Side-chain changes in a nanobody directed at a TF-B3 domain-containing protein

The starting design is a 112-residue nanobody modelled against strands and loops of a TF-B3 domain-containing protein from Crotalaria pallida.

Starting design: EVQLVESGGGLVQAGGSLRLSCVASGIILRDRMLAWYRQPPGNERDWVATILQGDTDYADSVKGRFTVSRDNAKNTLYLQMNSLEPEDTATYYCWDQWQRIWGQGTLVTVSS

Target, possibly one domain of the full protein: MLGHNCSIDQIVQMANETVFNLPVVDTLEIVNIANKQEYQVPAAFIQNYHNQLGVYWTIHCLDGSVFKFYYLESRGRSNWGRIMFGWKDFQASLRIADGQTVTFKYLGMSRFRVDLPAPVMEEEEEKN

Here is the predicted structure of the unmutated complex.
């Protein structure tokens, strides 16, 4: 019954603190390319963690947003794999610029965090 | 038992078209991420196309020529291949990463 009196804000804060308290196992860097959805994952990262990498990757952001990437193993070519879907929504929501390097802090078992702040929405507030 | 069975391969002239099928048994394909791969003679398997629900993506070498689709009522994955080139010659496989299984493959030969 302990959760019955928690506010939604308290529950979200507790979930964020749990994820952001997990030890960082490694980092993964991917360069954003405008209008590109599919991204190859660096082979060295796959080689190190392939037995932990599932079909769905969970991406936790500073504002509590959670995104899901769909990961496909590229069997037949060494240990290459690809993020196939989910990047477009992630990129649009965080307004990640063309050519920007995104650092994902790997938390184990297909969980990642990104320490980028939420974008500022100034242009919509200045509509004529 | 879980099985994927590819069919529809054959000999076709360059510029021609062919539709491959992958029929699943023992699993339901709806809502799964599914992929087509191909293995050219003497080479490793290469990714061709992926479908997740209504979202699709393709290798650069086949964009605009190949279309992946799914018929949930028939539990079947399709690959429509148009404007075939000799470089498309390969054994084609469907892949379900959730079960980590391949089909047996279907050979496509494109002659010039």
């Amino acid at each position: 019954m302990l959760g019955h009196n928690c506010s939604i804000d308290q529950i979200v804060q507790m979930a964020n603190e749990t994820v952001f308290n997990l030890p960082v196992v490694d980092t993964l860097e991917i360069v954003n390319i405008a209008n590109k959805q599919e991204y190859q994952v660096p082979a060295a990262f796959i080689q190190n963690y392939h037995n932990q990498l599932g079909v769905y990757w969970t991406i936790h952001c500073l504002d509590g947003s959670v995104f899901k990437f769909y990961y496909l193993e590229s069997r037949g070519r060494s240990n290459w794999g690809r993020i196939m879907f989910g990047w477009k929504d992630f990129q649009a929501s965080l307004r990640i610029a063309d050519g920007q390097t995104v650092t994902f802090k790997y938390l184990g078992m297909s969980r990642f965090r990104v320490d980028l702040p939420a974008p500022v929405m100034e242009e919509e507030e200045e509509k004529n | 038992e879980v099985q994927l069975v590819e069919s529809g391969g054959g000999l076709v002239q360059a510029g021609g078209s062919l539709r491959l099928s992958c029929v699943a048994s023992g699993i339901i394909l709806r809502d799964r991420m599914l992929a087509w791969y191909r293995q050219p003679p003497g080479n490793e398997r290469d990714w061709v196309a992926t479908i997740l629900q209504g979202d699709t993506d393709y290798a650069d070498s086949v964009k605009g020529r190949f279309t992946v689709s799914r018929d949930n009522a028939k539990n079947t994955l399709y690959l429509q291949m148009n404007s075939l080139e000799p470089e498309d010659t390969a054994t084609y496989y469907c892949w379900d990463q959730w079960q980590r299984i391949w089909g047996q493959g279907t050979l496509v030969t494109v002659s010039s």

Numbering runs sequentially along each chain and follows no antibody scheme. Binder M33 in CDR1, framework W47, and T50 and L52 in CDR2 cover a largely hydrophobic patch that includes target Y70, L72, M84 and F85. In CDR3, Q97 hydrogen-bonds to the target backbone and R100 pairs with target E73. All structures and outcomes here are computed predictions, untested by experiment. Each design is made from, and compared with, the best so far, called the parent.

The first design changes D to E at position 55, a CDR2 residue resting against target F85. It is predicted to bind about as strongly as the parent, which is kept. The glutamate also meets F85, suggesting that extra length alone adds little.

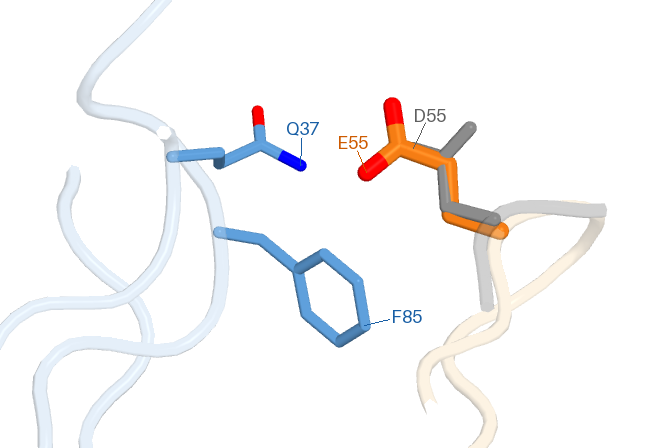
D to E at position 55 near target Q37 and F85, with the old side chain gray, the new one orange and target residues blue. In every panel, a dashed line is a polar contact in that particular model; the description keeps to bonds found in a majority of the models.

Next come L to M at position 52 and Q to V at position 97. The leucine touches target Y70 and F85, while the glutamine lies against target V55, L72 and E73 and hydrogen-bonds to the backbone of Y71 and E73. This is likely a far poorer binder than the parent, and it cannot be placed reliably on the target. Valine's side chain cannot form those hydrogen bonds, although either change could be responsible.

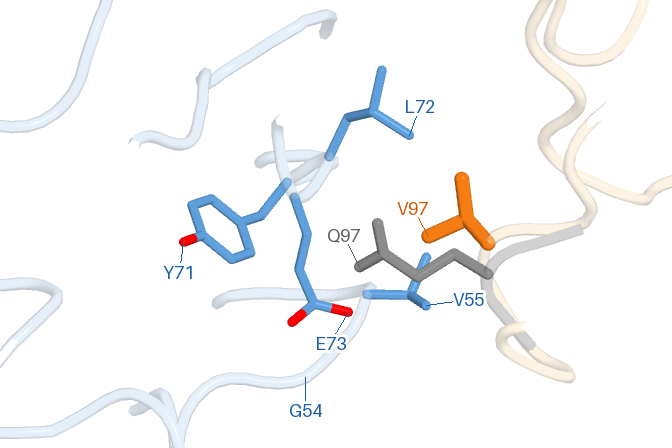
Q to V at position 97, overlaid on the parent's pose near target V55, Y71, L72 and E73.

A change is made from D to S at position 57, where the CDR2 aspartate only grazes target Q37, E38, M84 and F85. The predicted outcome for binding is an improvement, and this design becomes the parent. The serine hydrogen-bonds to E38, while binder Y37 loses contact with target S74. Replacing an acid near another acid with a small neutral donor plausibly turns repulsion into attraction.

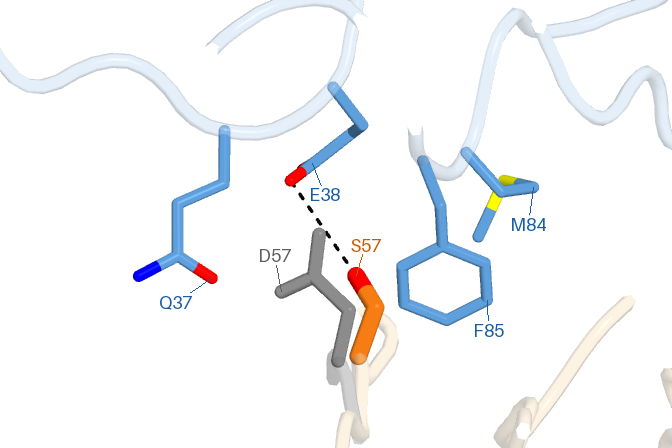
D to S at position 57, with target Q37, E38, M84 and F85.

With R to N at position 100, which replaces an arginine salt-bridged to target E73 and close to the like-charged target R75, predicted binding gets much worse. No dependable binding mode emerges. Asparagine is short and neutral, so losing the salt bridge apparently outweighs any relief from repulsion.

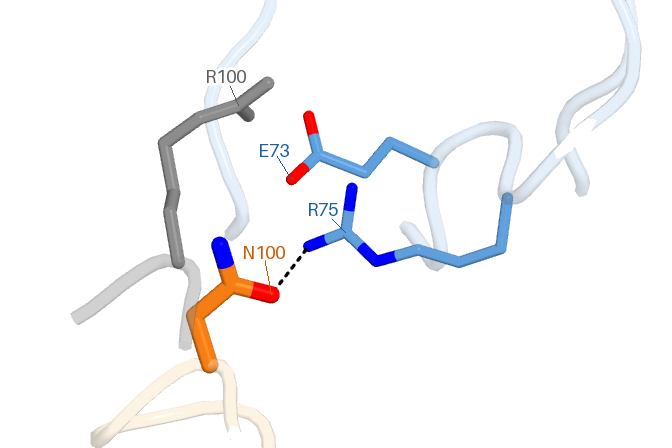
R to N at position 100, beside target E73 and R75.

Another design combines Q to F at position 97 with W to R at position 98, replacing the backbone-bonding glutamine and a tryptophan that leans on target V55 and Y56. It is a far worse predicted binder than the parent, and its placement is uncertain. Phenylalanine cannot reproduce the glutamine's hydrogen bonds, but the new charge beside it may also contribute.

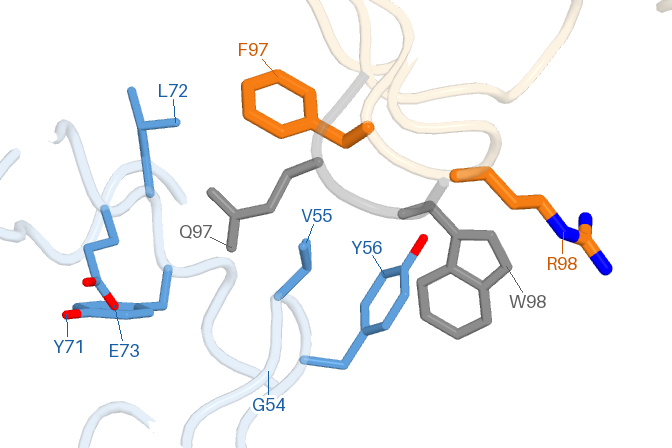
Q to F at position 97 and W to R at position 98, near target V55, Y56, Y71 and E73.

A design with W to Y at position 95 and R to L at position 100 is built from the parent, whose tryptophan touches target R75 and whose arginine pairs with target E73. It is predicted to be the weaker binder. The tyrosine meets target L72, and the leucine finds no lasting partner. Binder W102 loses target R75, while binder Y37 gains target S74 and W80. These gains seem not to repay the lost salt bridge and R75 contacts.

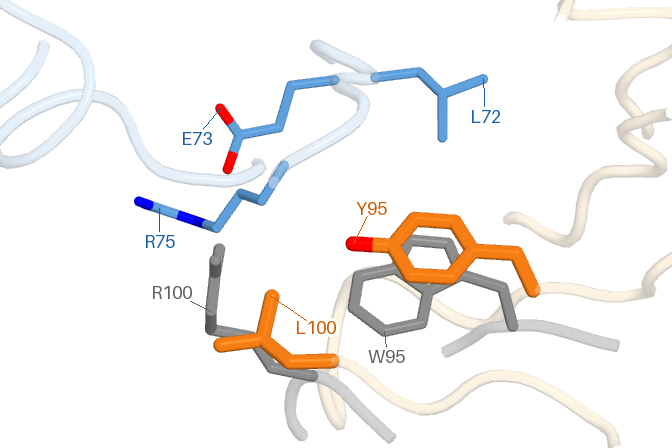
W to Y at position 95 and R to L at position 100, with target L72, E73 and R75.

S to A at position 57 and R to K at position 100 alter the partners of target E38 and E73, respectively. Binding is likely on par with the parent, which stays. The alanine gives up the hydrogen bond but touches target F85, and the lysine preserves the salt bridge. A small residue at 57 and a positive one at 100 appear sufficient here.

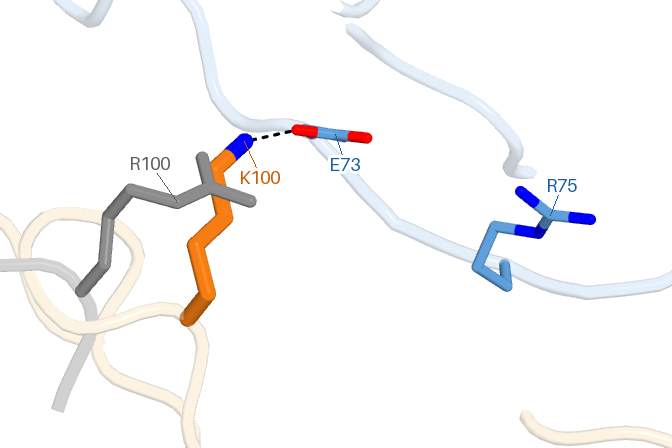
R to K at position 100, beside target E73 and R75.

The next change is L to N at position 52, where the leucine sits against target Y70 and F85. The computed outcome for binding is a steep decline, with no well-defined complex. Asparagine is close to leucine in size but polar, which suggests that these aromatic rings need a nonpolar neighbour.

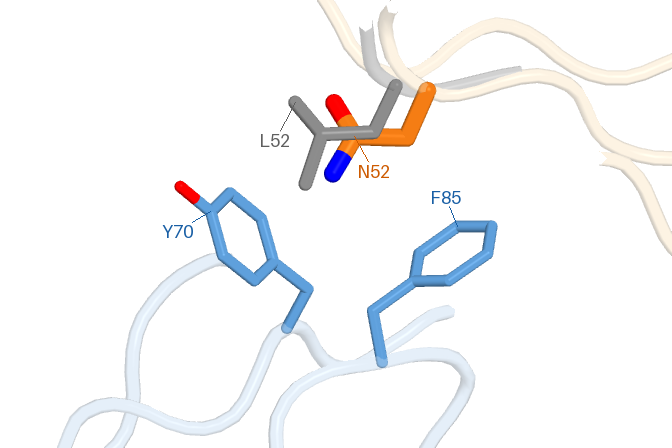
L to N at position 52, with target Y70 and F85.

For Q to E at position 53, which has no consistent target contact, together with R to K at position 100, the partner of target E73, predicted binding stays about where it was. Neither change is kept. The glutamate also finds no partner, and the lysine lies against E73 and retains the salt bridge, so the interface chemistry seems little altered.

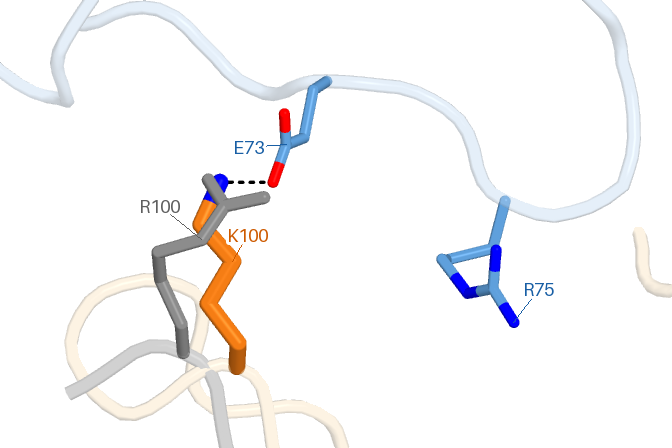
R to K at position 100, near target E73 and R75.

The following design pairs L to V at position 52, against target Y70 and F85, with W to N at position 98, against target V55 and Y56. It is a better predicted binder than the parent, and both changes are carried forward. The valine still touches both rings, while the asparagine keeps only V55. Binder Q53 gains a hydrogen bond to target Y70, and binder R100 gains one to the backbone of target H50. Binder M33 and T50 lose target F85, and T50 also loses target M84. Smaller side chains may let the loops settle differently, though neither change can be credited alone.

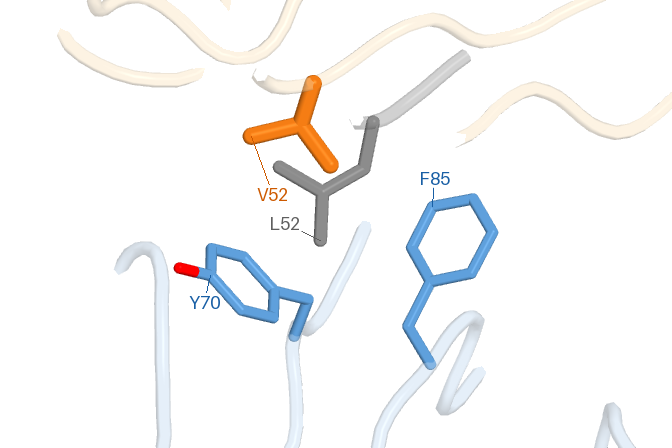
L to V at position 52, with target Y70 and F85.

M to K at position 33 and R to Q at position 100 are built into this parent. The methionine nestles among target V55, Y70, Y71, L72 and M84, and the arginine bonds to target E73 and the backbone of target H50 and L53. The design is predicted to be much the weaker binder and has no trustworthy placement. Burying a charge and removing a salt bridge could each be costly.

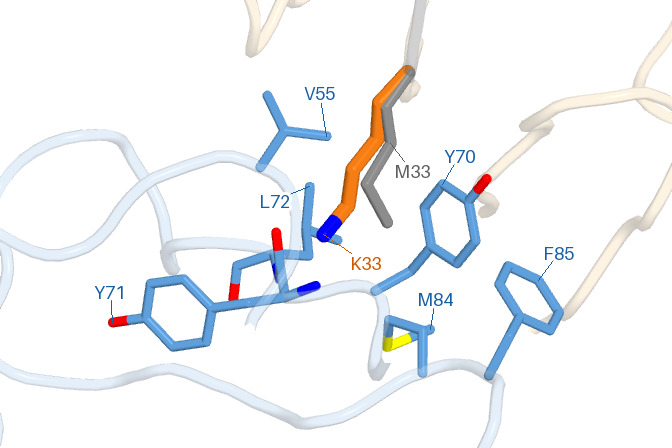
M to K at position 33, overlaid on the parent's pose among target V55, Y70, Y71, L72 and M84.

I to T at position 28 alters a CDR1 residue without stable target contact, and the accompanying S to L at position 57 alters one that bonds to target E38 and touches target F85. The result is likely a far poorer binder, and its orientation is unresolved. Leucine may crowd a site that accommodates serine or alanine, but an effect of the threonine on CDR1 cannot be excluded.

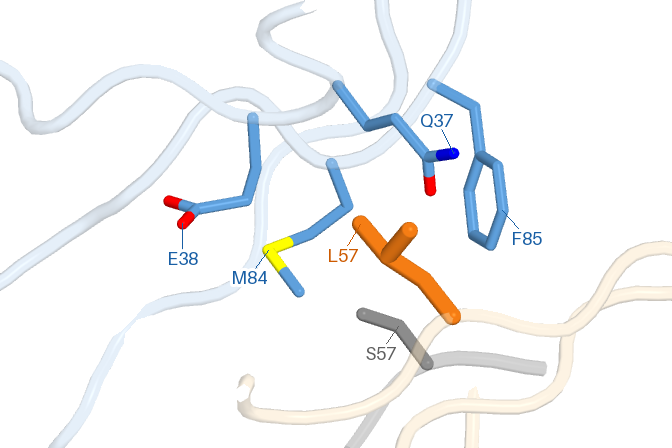
S to L at position 57, with target Q37, E38, M84 and F85.

Two changes are made together: S to G at position 57, beside target E38 and F85, and Q to W at position 97, bonded to the backbone of target Y71 and E73. The expected outcome for binding is a large decline, and no reliable complex is found. Both sets of hydrogen bonds are presumably lost, and tryptophan may be too bulky.

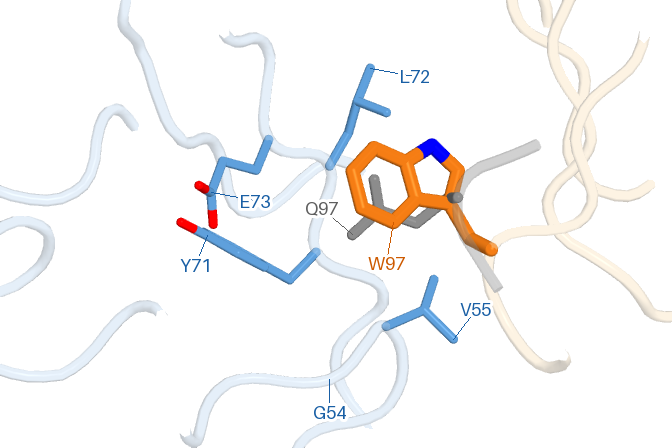
Q to W at position 97, near target V55, Y71, L72 and E73.

When it comes to R to L at position 100 alone, replacing the arginine that links target E73 with the backbone of target H50 and L53, modelled binding gets far worse. The nanobody has no clear position on the target. As with asparagine, the likely cause is the loss of a long, positive side chain.

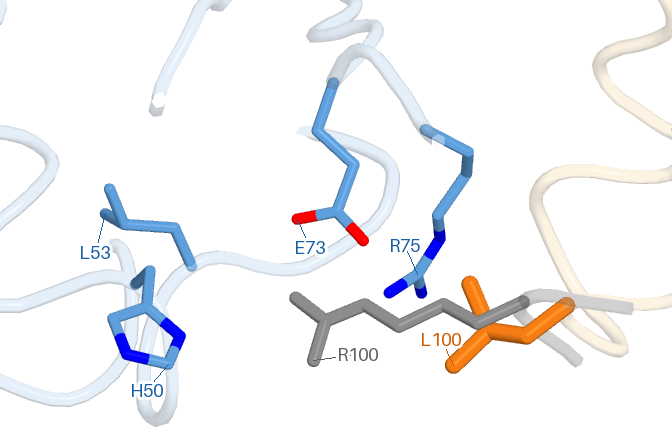
R to L at position 100, with target H50, L53, E73 and R75.

M to F at position 33 exchanges the side chain surrounded by target V55, Y70, Y71, L72 and M84. This design is a much worse predicted binder than the parent. The phenylalanine touches the same residues, but binder Q53 loses its hydrogen bond to Y70. The contacts hardly explain so large a drop, though a rigid ring may fit less well than flexible methionine.

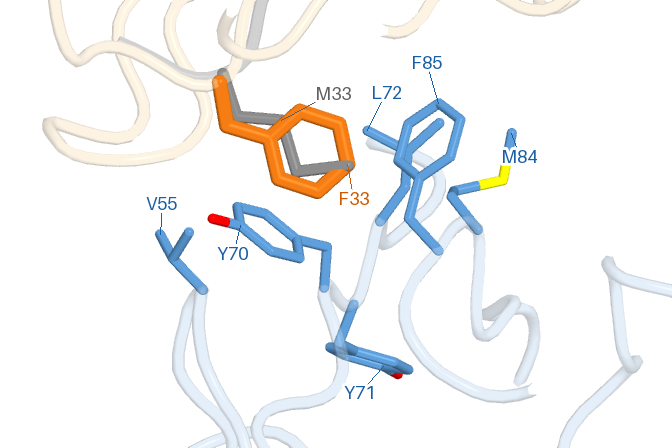
M to F at position 33, among target V55, Y70, Y71, L72 and M84.

A design with Q to E at position 53 is built from the parent, whose glutamine hydrogen-bonds to target Y70. It is predicted to be the stronger binder and becomes the parent. The bond persists, and a carboxylate may accept it more strongly. This could explain why the same change, paired earlier with lysine at 100, brings no gain when position 53 has no partner.

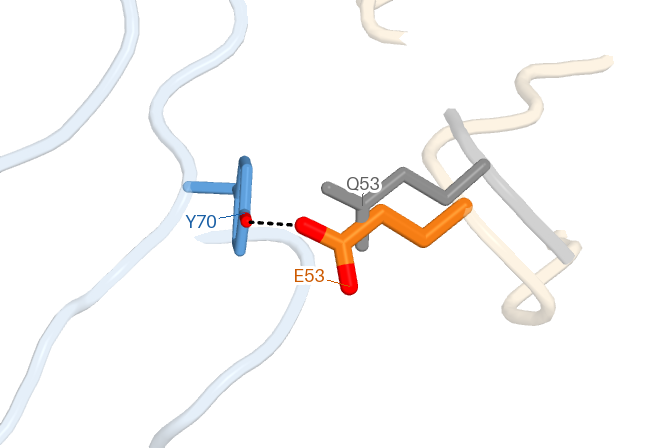
Q to E at position 53, beside target Y70.

R to H at position 32, which lacks a regular target contact, is combined with D to H at position 55, which touches target F85. This is likely a better binder than the parent, and both changes are kept. Binder H32 remains unengaged, whereas binder H55 meets target Y70 as well as F85. Binder E53 now rests on Y70 and forms a salt bridge with target K68, and binder R100 is no longer close to target R75. A ring at 55 may suit the aromatic patch better than an acid, but the two changes are not separated.

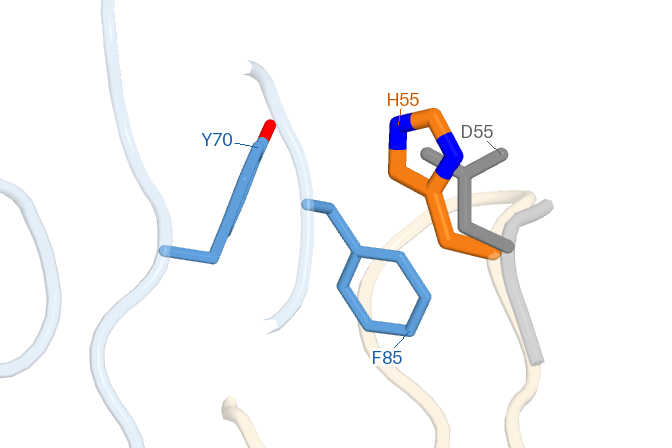
D to H at position 55, with target Y70 and F85.

This last design is the best overall. It carries H32, V52, E53, H55, S57 and N98, has a confidently modelled interface, and is predicted to bind far better than the starting design.

Final design: EVQLVESGGGLVQAGGSLRLSCVASGIILRDHMLAWYRQPPGNERDWVATIVEGHTSYADSVKGRFTVSRDNAKNTLYLQMNSLEPEDTATYYCWDQNQRIWGQGTLVTVSS

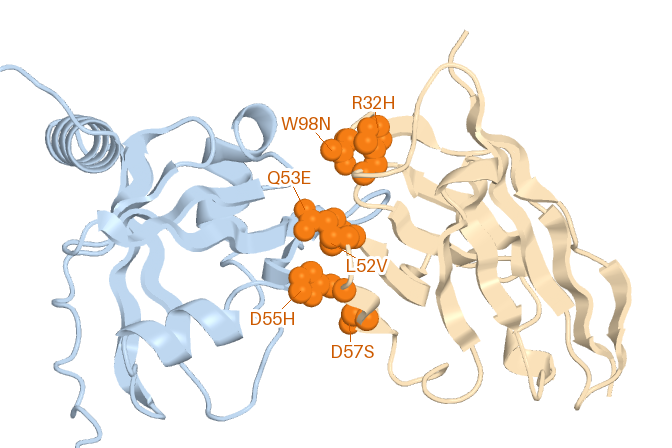
The whole final complex, with the target pale blue, the binder pale orange and side chains that differ from the start as orange spheres.

The predictions favor a binder that covers the target's hydrophobic patch with moderately sized nonpolar side chains: methionine at 33 against target V55, L72 and M84, supported by binder W47, and valine or leucine at 52 against target Y70 and F85. Around this patch they favor matched polar partners: arginine or lysine at 100 for target E73, glutamate at 53 for target Y70 and K68, and a small neutral residue such as serine at 57 beside target E38. Glutamine at 97 appears to anchor the target backbone, although it is only ever replaced alongside another change. Histidine fits at 55, and tryptophan is dispensable at 98.

The predictions disfavor a neutral residue at binder position 100, polar asparagine at 52, phenylalanine at 33 and aspartate at 57. On the less direct evidence of paired changes, they also argue against a charge at 33, bulk at 57 and hydrophobic replacements at 97.